Client: How does a minibinder grip a site where oily side chains lie among lysines and arginines? The target is 30S ribosomal protein S8 from Culex pipiens.

Target sequence: MTKNNLTNDLRKLQSTLKSKKPIQLDNNQLKSCLIAEKLAKNAANGKIIINSEVQKIVMVKPKPIKKKKIVDFLKSSRILPTITGHVLMSTTRGLMTHHQAIQDQTGGIILAIIY

Starting binder: PSRVEREIMEIEEEFEKLGLNSDLQILEVEADGKPGYALVIFLMGKAPVHEVNSKEEAVEAGRRFLRRVERELNQ

Computed backbone of the complex, before any changes:
Amino acid sequence: MTKNNLTNDLRKLQSTLKSKKPIQLDNNQLKSCLIAEKLAKNAANGKIIINSEVQKIVMVKPKPIKKKKIVDFLKSSRILPTITGHVLMSTTRGLMTHHQAIQDQTGGIILAIIY
Amino acid sequence: PSRVEREIMEIEEEFEKLGLNSDLQILEVEADGKPGYALVIFLMGKAPVHEVNSKEEAVEAGRRFLRRVERELNQ
């Protein structure tokens, strides 16, 4: 997996946000991550369709975030919803969102925001 | 630390006084070829996102979000 393949796939997804056309991704980790987070679904012929709730994909200048800073101490669900993103990260365990990184208690490099 | 960094730390301290661990990240971003900034607030397993045009605006977005959380906790 290289950054060019990931970046190309993210830009391809950006181009289909309005149309929701099925597309072929070259990065299998990205495909798996999107499906696992319910940001995309499988379509025919190995293609995927980005879910209708995804409005924007923002490329991030790669930024490391340490394990300690991503740890979550949640006690309450009273905080009302805001626009919340899925933060795409490269970790030693592979490509994942911050949701999985928190569960795995791992830091990584922030690469993109999907929201 | 820069002025922006100090202000972010102050916001994180205010969250801590409310019993909430937070991590505010100012990210340099690009969307549709346009560079910019985003404030991501890692809080309670979520990552609220605020796109802004400067680091100073990111700080202001963080203060507004803190005030919103304070109001929600007082309900």
């Amino acid at each position: 997996m290289t950054k060019n393949n990931l970046t190309n796939d993210l830009r391809k997804l950006q181009s289909t946000l309005k149309s929701k056309k099925p597309i072929q991704l070259d990065n299998n980790q990205l495909k798996s991550c999107l499906i696992a987070e319910k940001l995309a679904k499988n379509a025919a012929n190995g293609k995927i369709i980005i879910n209708s709730e995804v409005q924007k994909i923002v490329m991030v200048k790669p930024k490391p975030i340490k394990k300690k800073k991503i740890v979550d101490f949640l006690k309450s669900s009273r905080i009302l919803p805001t626009i919340t993103g899925h933060v795409l990260m490269s970790t030693t365990r592979g490509l994942m969102t911050h949701h999985q990184a928190i569960q795995d208690q791992t830091g990584g490099i922030i690469l993109a925001i999907i929201y | 630390p820069s002025r922006v960094e100090r202000e972010i730390m102050e916001i994180e301290e205010e969250f801590e006084k409310l019993g909430l661990n937070s991590d505010l990240q100012i990210l340099e971003v690009e969307a549709d070829g346009k560079p910019g900034y985003a404030l991501v607030i890692f809080l309670m397993g979520k990552a609220p996102v605020h796109e802004v045009n400067s680091k100073e605006e990111a700080v202001e977005a963080g203060r507004r979000f803190l005030r919103r959380v304070e109001r929600e906790l007082n309900q």

Consultant: It must cover nonpolar patches without stranding charged or polar groups. Every structure and outcome here is computed, with nothing measured in a lab. Swaps always refer to the binder, and the residues contacted belong to the target.

Client: Take V49G with E72A. Strand 3's V49 rests on target I113 and Y115, while helix 2's E72 grazes R78 and L80. Is predicted binding enhanced?

Consultant: No, it is greatly diminished, and no reliable pose emerges. Glycine probably uncovers a hydrophobic patch and loosens the strand, though E72A may contribute.

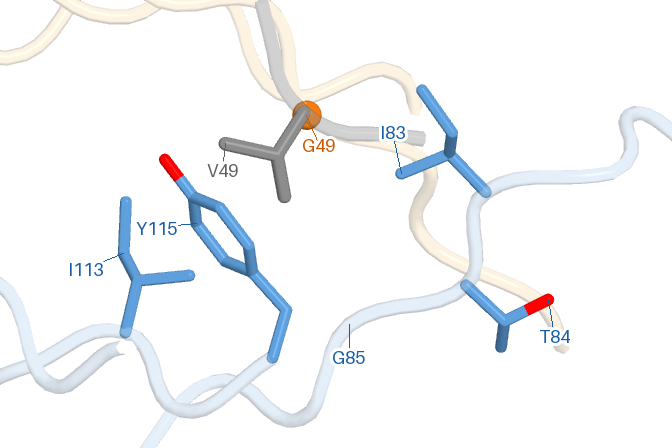
V49G near target I113 and Y115, with old side chains gray, new ones orange and target residues blue. Here and below, any dashes link polar atoms that lie close in one sampled model; some don't hold up in repeat predictions, and the text doesn't count them.

Client: Does A47Y with V49L damage the interface? Loop residue A47 makes backbone hydrogen bonds to target T84 and G85 and touches H98; V49 covers I113 and Y115.

Consultant: Yes, predicted binding suffers, with no dependable placement. Either larger side chain could crowd this close approach.

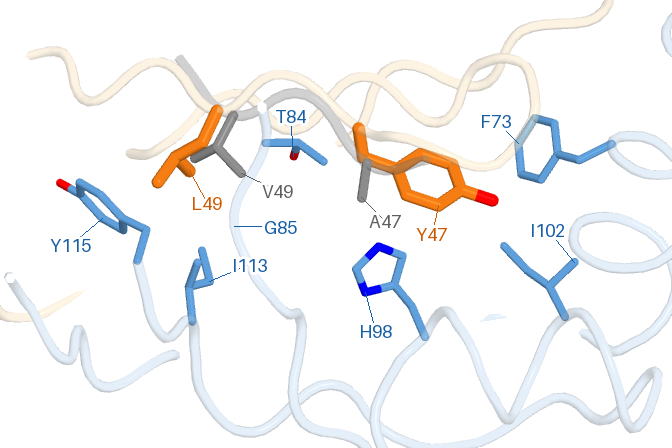
A47Y and V49L near target T84, G85, H98, I113 and Y115.

Client: In strand 1, D23 has no lasting contact and A31 brushes target K56 and V58. With D23N and A31E, does binding go down?

Consultant: No, it is predicted to rise, making this the best design so far. N23 meets K69, E31 forms a salt bridge with K56, and binder R68 gains a hydrogen bond to T82. The charge pairing may help, but neither swap is isolated.

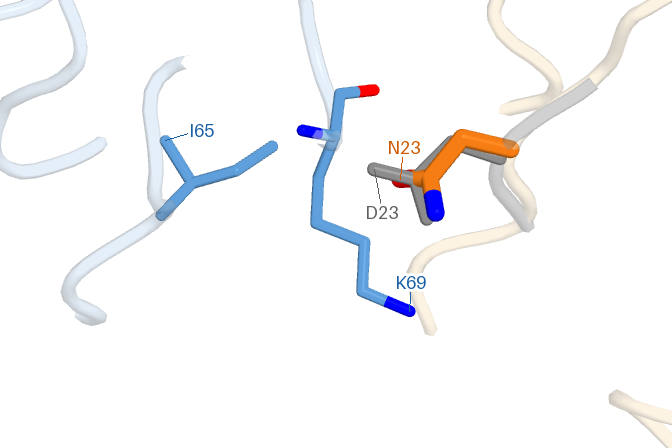
D23N near target I65 and K69.

Client: How does a candidate with E28Y, F42Y and R68Q fare against that? E28 pairs with target K61 by backbone and charge, strand 2's F42 nestles among I65, I70, V87 and H98, and R68 bonds to T82.

Consultant: Worse, by prediction, and the binder shifts. Y28 keeps the backbone bond but loses the salt bridge, Y42 trades I70 for F73, and Q68 hardly reaches T82. The lost polar links or a hydroxyl in an oily pocket could be responsible.

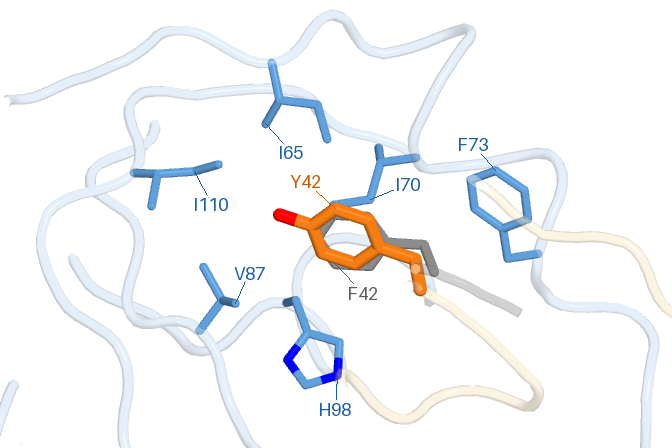
F42Y among target I65, I70, F73, V87 and H98.

Client: E30 has a salt bridge to target R11 and a backbone bond to M59; E31 pairs with K56. Do E30K and E31G enhance binding?

Consultant: No, predicted binding is essentially unaltered, so neither is kept. Both bridges vanish, but K30 retains the backbone bond and lies along M59, V60 and K61, while binder V40 reaches I113. Packing may compensate for the lost charge pairs.

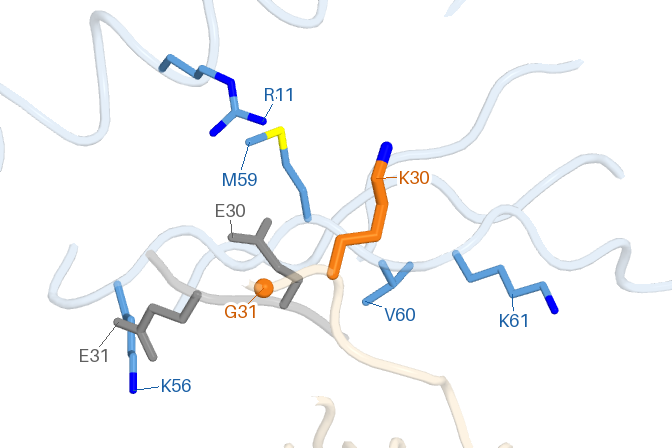
E30K and E31G near target R11, K56, M59, V60 and K61.

Client: Would F42V, A47L and R68W harm the interface? The originals occupy the target's V87 pocket, bond to T84 and G85, and bond to T82, respectively.

Consultant: Yes, binding likely suffers, and the model finds no convincing pose. Valine may underfill the pocket, or either bulkier replacement may clash.

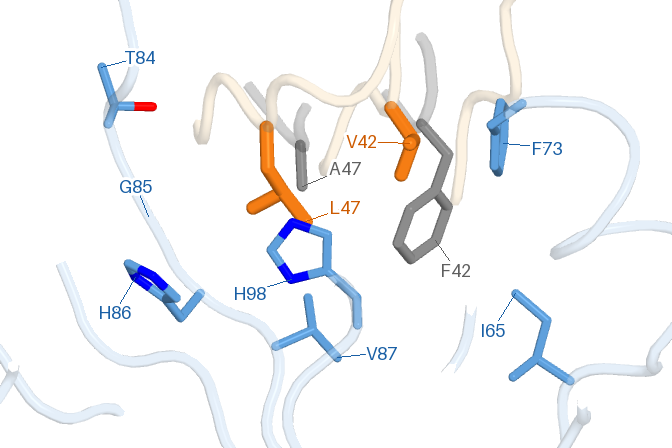
A47L and F42V near target I65, T84, G85, V87 and H98.

Client: N23 touches target K69, and E72 now lies against I79. Does binding fall with N23D and E72I?

Consultant: Yes, it falls in the prediction. Yet D23 gains a salt bridge to K68, and I72 contacts R78 and I79, so the contacts don't explain the decline.

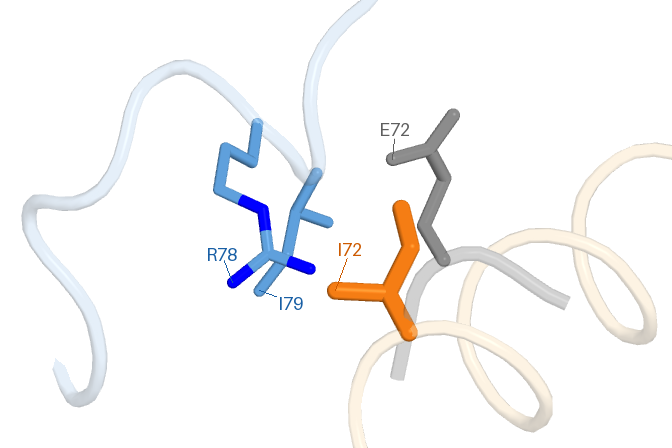
E72I beside target R78 and I79.

Client: How does R3E with E72V compare? Helix 1's R3 has no stable contact, and E72 touches target I79.

Consultant: It is predicted to fare worse. E3 stays out of contact, V72 meets R78 instead, and binder M44 loses L74. Altered packing there may matter, as may the charge reversal.

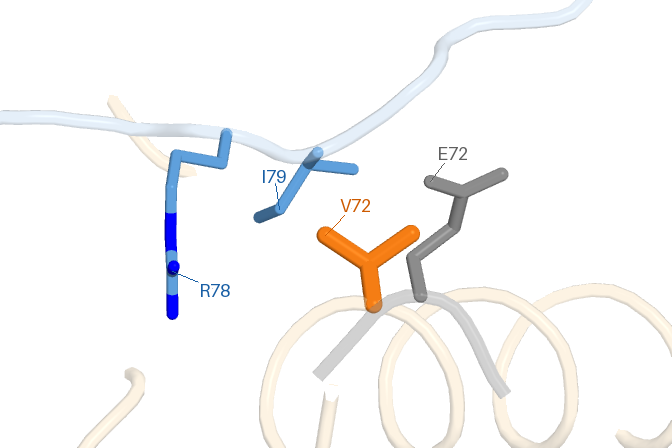
E72V beside target R78 and I79.

Client: In the loop, M44 touches target L74 and S77, and G45's backbone bonds to H99. Do M44Y and G45H improve binding?

Consultant: No, expected binding is diminished. Y44 meets F73 and S76, while H45 bonds to H98 and H99 and touches I102. However, the binder's A47–T84, R68–T82 and E72–I79 links disappear, suggesting that the bulk displaces neighbors.

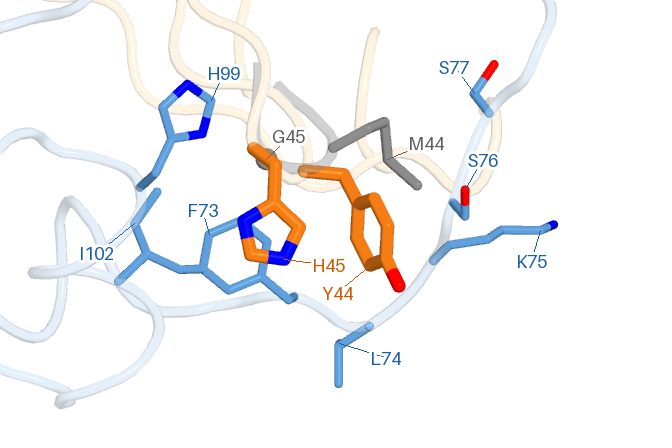
M44Y and G45H near target F73, L74, S76, H99 and I102.

Client: Does F42R with R68Q damage the interface? F42 sits among target I65, I70, V87 and H98, and R68 bonds to T82.

Consultant: Yes, predicted binding suffers severely, leaving no credible pose. Burying a charge in that pocket is the likelier cause, though R68Q also appeared in an earlier weaker candidate.

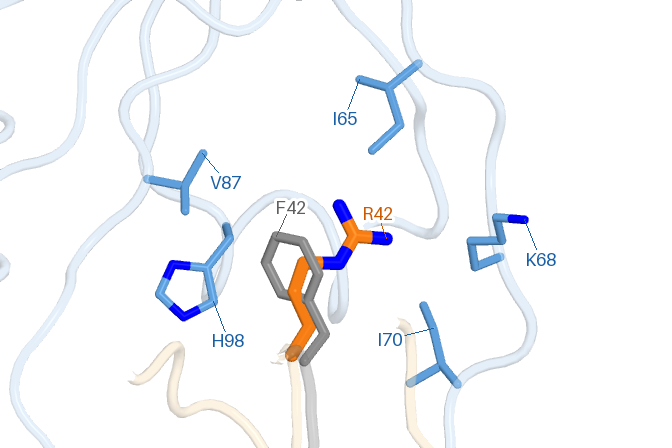
F42R near target I65, I70, V87 and H98.

Client: E30 engages target R11 and M59, and G45 bonds to H99. Does binding drop with E30Q and G45S?

Consultant: Yes, it is predicted to drop, and the placement becomes uncertain. Since the earlier candidate lacking E30's charge held level, I suspect the loop needs glycine's flexibility.

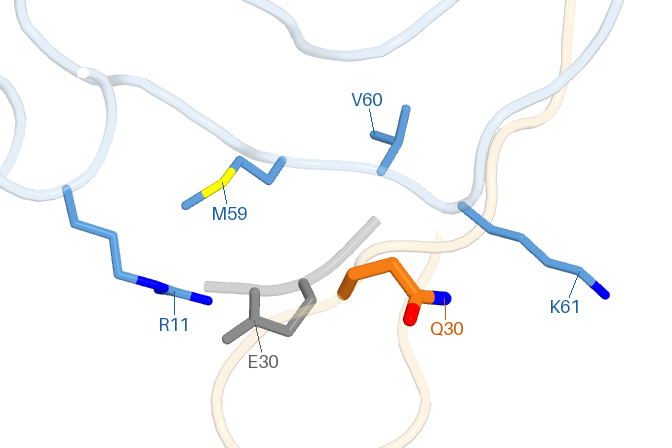
E30Q near target R11, M59, V60 and K61.

Client: How do L20I, L27F and A38M fare? Loop residue L20 skims target S76, strand 1's L27 packs against V60, K63, I110 and I113, and strand 2's A38 grazes I113.

Consultant: Worse, as modelled. I20 reaches L74, F27 keeps the same partners, and M38 covers V58, I113 and Y115. Binder E30 and E31 lose their salt bridges, perhaps a sign that the bulk disturbs the strand's fit.

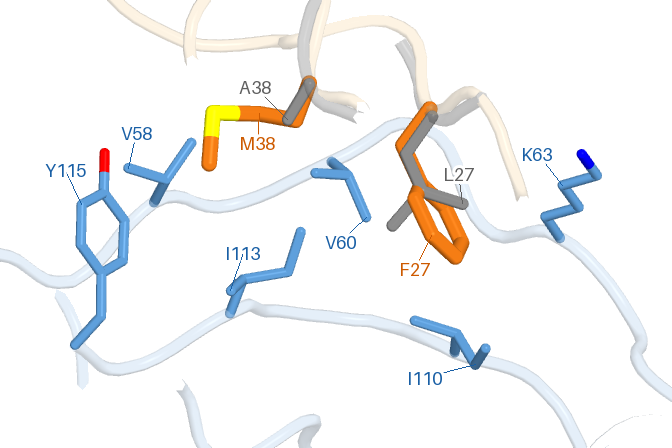
L27F and A38M near target V58, V60, I110, I113 and Y115.

Client: Is binding enhanced by G45Y, E51W and L73W? G45 bonds to target H99, strand 3's E51 has a salt bridge to K56 and a hydrogen bond to Y115, and helix 2's L73 touches I79.

Consultant: No, the prediction is weaker. Y45 scarcely meets H99, W51 trades its polar links for V58, and W73 moves to S76. Binder A47 loses T84 and V49 loses I113, so the rings may pry the surfaces apart.

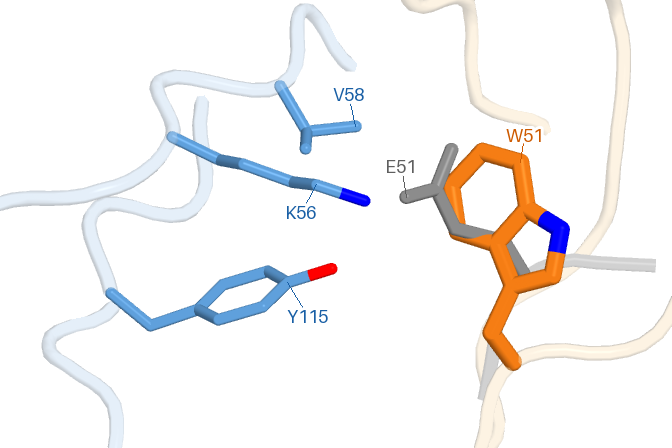
E51W near target K56, V58 and Y115.

Client: Do D32N and M44S hurt the interface? Both are in loops: D32 has no persistent partner, and M44 touches target L74 and S77.

Consultant: No, they likely benefit binding, giving a new best design so far. N32 touches Q14 and bonds to it through the backbone, while S44 only brushes L80. Binder V40 gains I113, though G45 loses H99. The added bond or a less crowded loop could explain the gain.

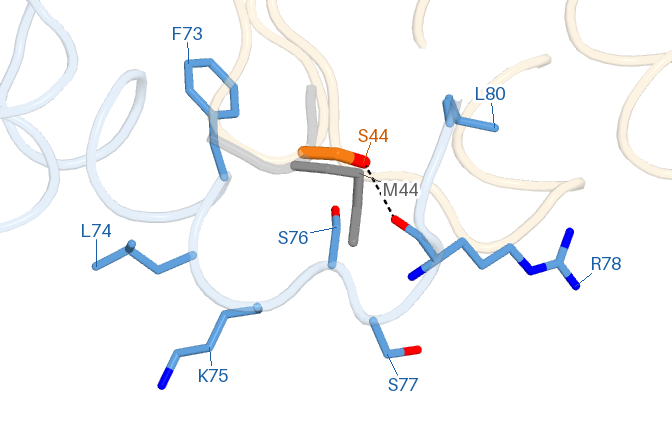
M44S near target L74, S77 and L80.

Client: Helix 1's E16 makes no regular contact; A47 still meets target T84, G85 and H98. Does binding decline with E16R and A47V?

Consultant: Yes, the computed binding declines. R16 finds no partner and V47 keeps alanine's contacts, so those offer no explanation. Valine may strain the loop, or arginine may be repelled by this basic target.

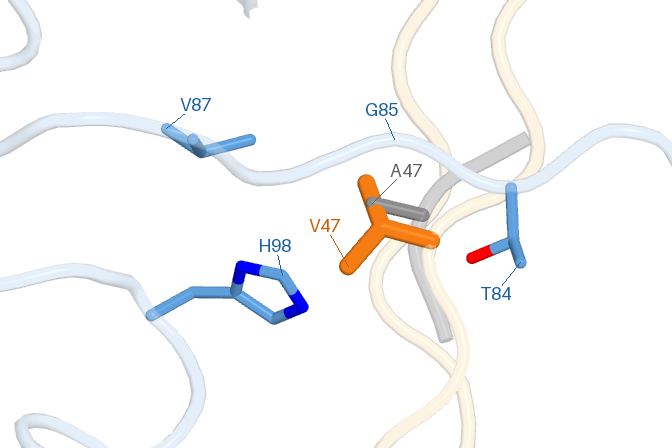
A47V near target T84, G85 and H98.

Client: How do M9E, L43I and E72I compare with the best design so far? Helix 1's M9 and the loop's L43 lack steady contacts, and E72 now skims target L80 and P81.

Consultant: They are predicted to fare better and are carried forward. E9 has no partner, but I43 settles on L80 and I72 on P81, plausibly covering that nonpolar loop. E72I also featured in a weaker candidate, so its value may depend on context.

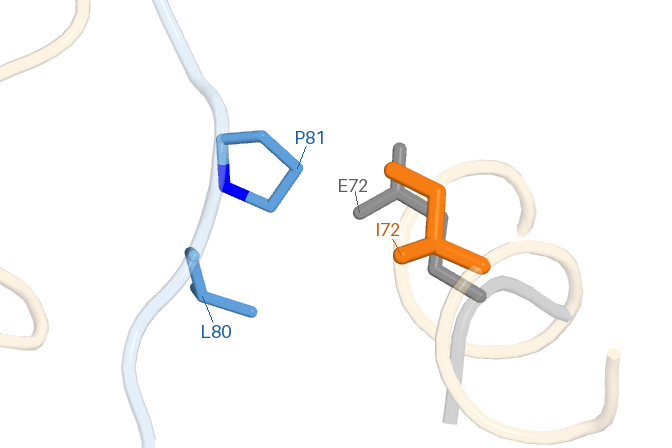
E72I beside target L80 and P81.

Client: L27 lies against target V60, K63, I110 and I113, and E51 pairs with K56. Do L27A and E51M enhance binding?

Consultant: No, predicted binding is sharply diminished. A27 barely reaches V60 and K63, and M51 exchanges the salt bridge for packing on V58 and Y115. A hydrophobic cavity and the lost charge pair could both contribute.

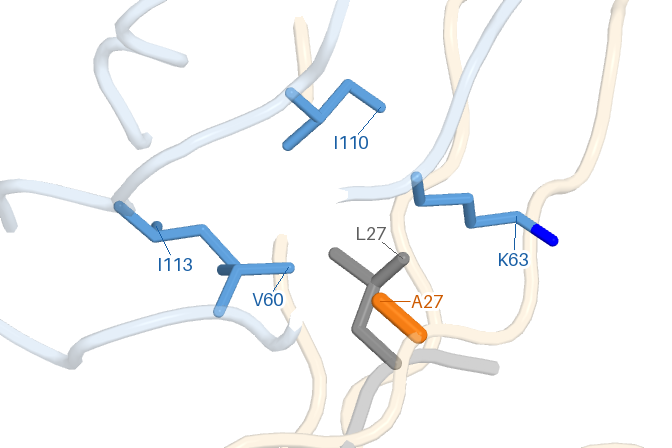
L27A near target V60, K63, I110 and I113.

Client: Which design is best overall?

Consultant: The one combining M9E, D23N, A31E, D32N, L43I, M44S and E72I. Its modelled interface is confident, and it is predicted to bind far better than the start.

Final binder: PSRVEREIEEIEEEFEKLGLNSNLQILEVEENGKPGYALVIFISGKAPVHEVNSKEEAVEAGRRFLRRVERILNQ

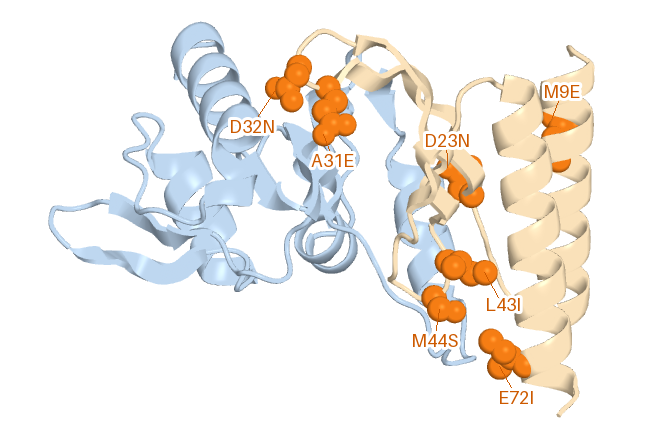
The final complex, target pale blue and binder pale orange, with side chains that differ from the start as orange spheres.

Client: So what does this target want?

Consultant: The predictions favor a binder strand whose backbone pairs with target M59, K61 and K63, backed by well-fitted hydrophobic side chains: L27 on V60 and I110, F42 in the I65 and V87 pocket, and V49 on I113 and Y115. They favor a compact loop with S44, G45 and A47, the alanine bonding to target T84 and G85, and branched nonpolar residues at binder 43 and 72 over L80 and P81. Binder E51 facing K56 looks worth keeping, whereas the bridges from E30 and E31 appear replaceable.

They disfavor shrinking the hydrophobic anchors, putting charge or a hydroxyl at binder 42, and enlarging 45 or 47. Because every candidate combines swaps, each single-position preference remains an inference.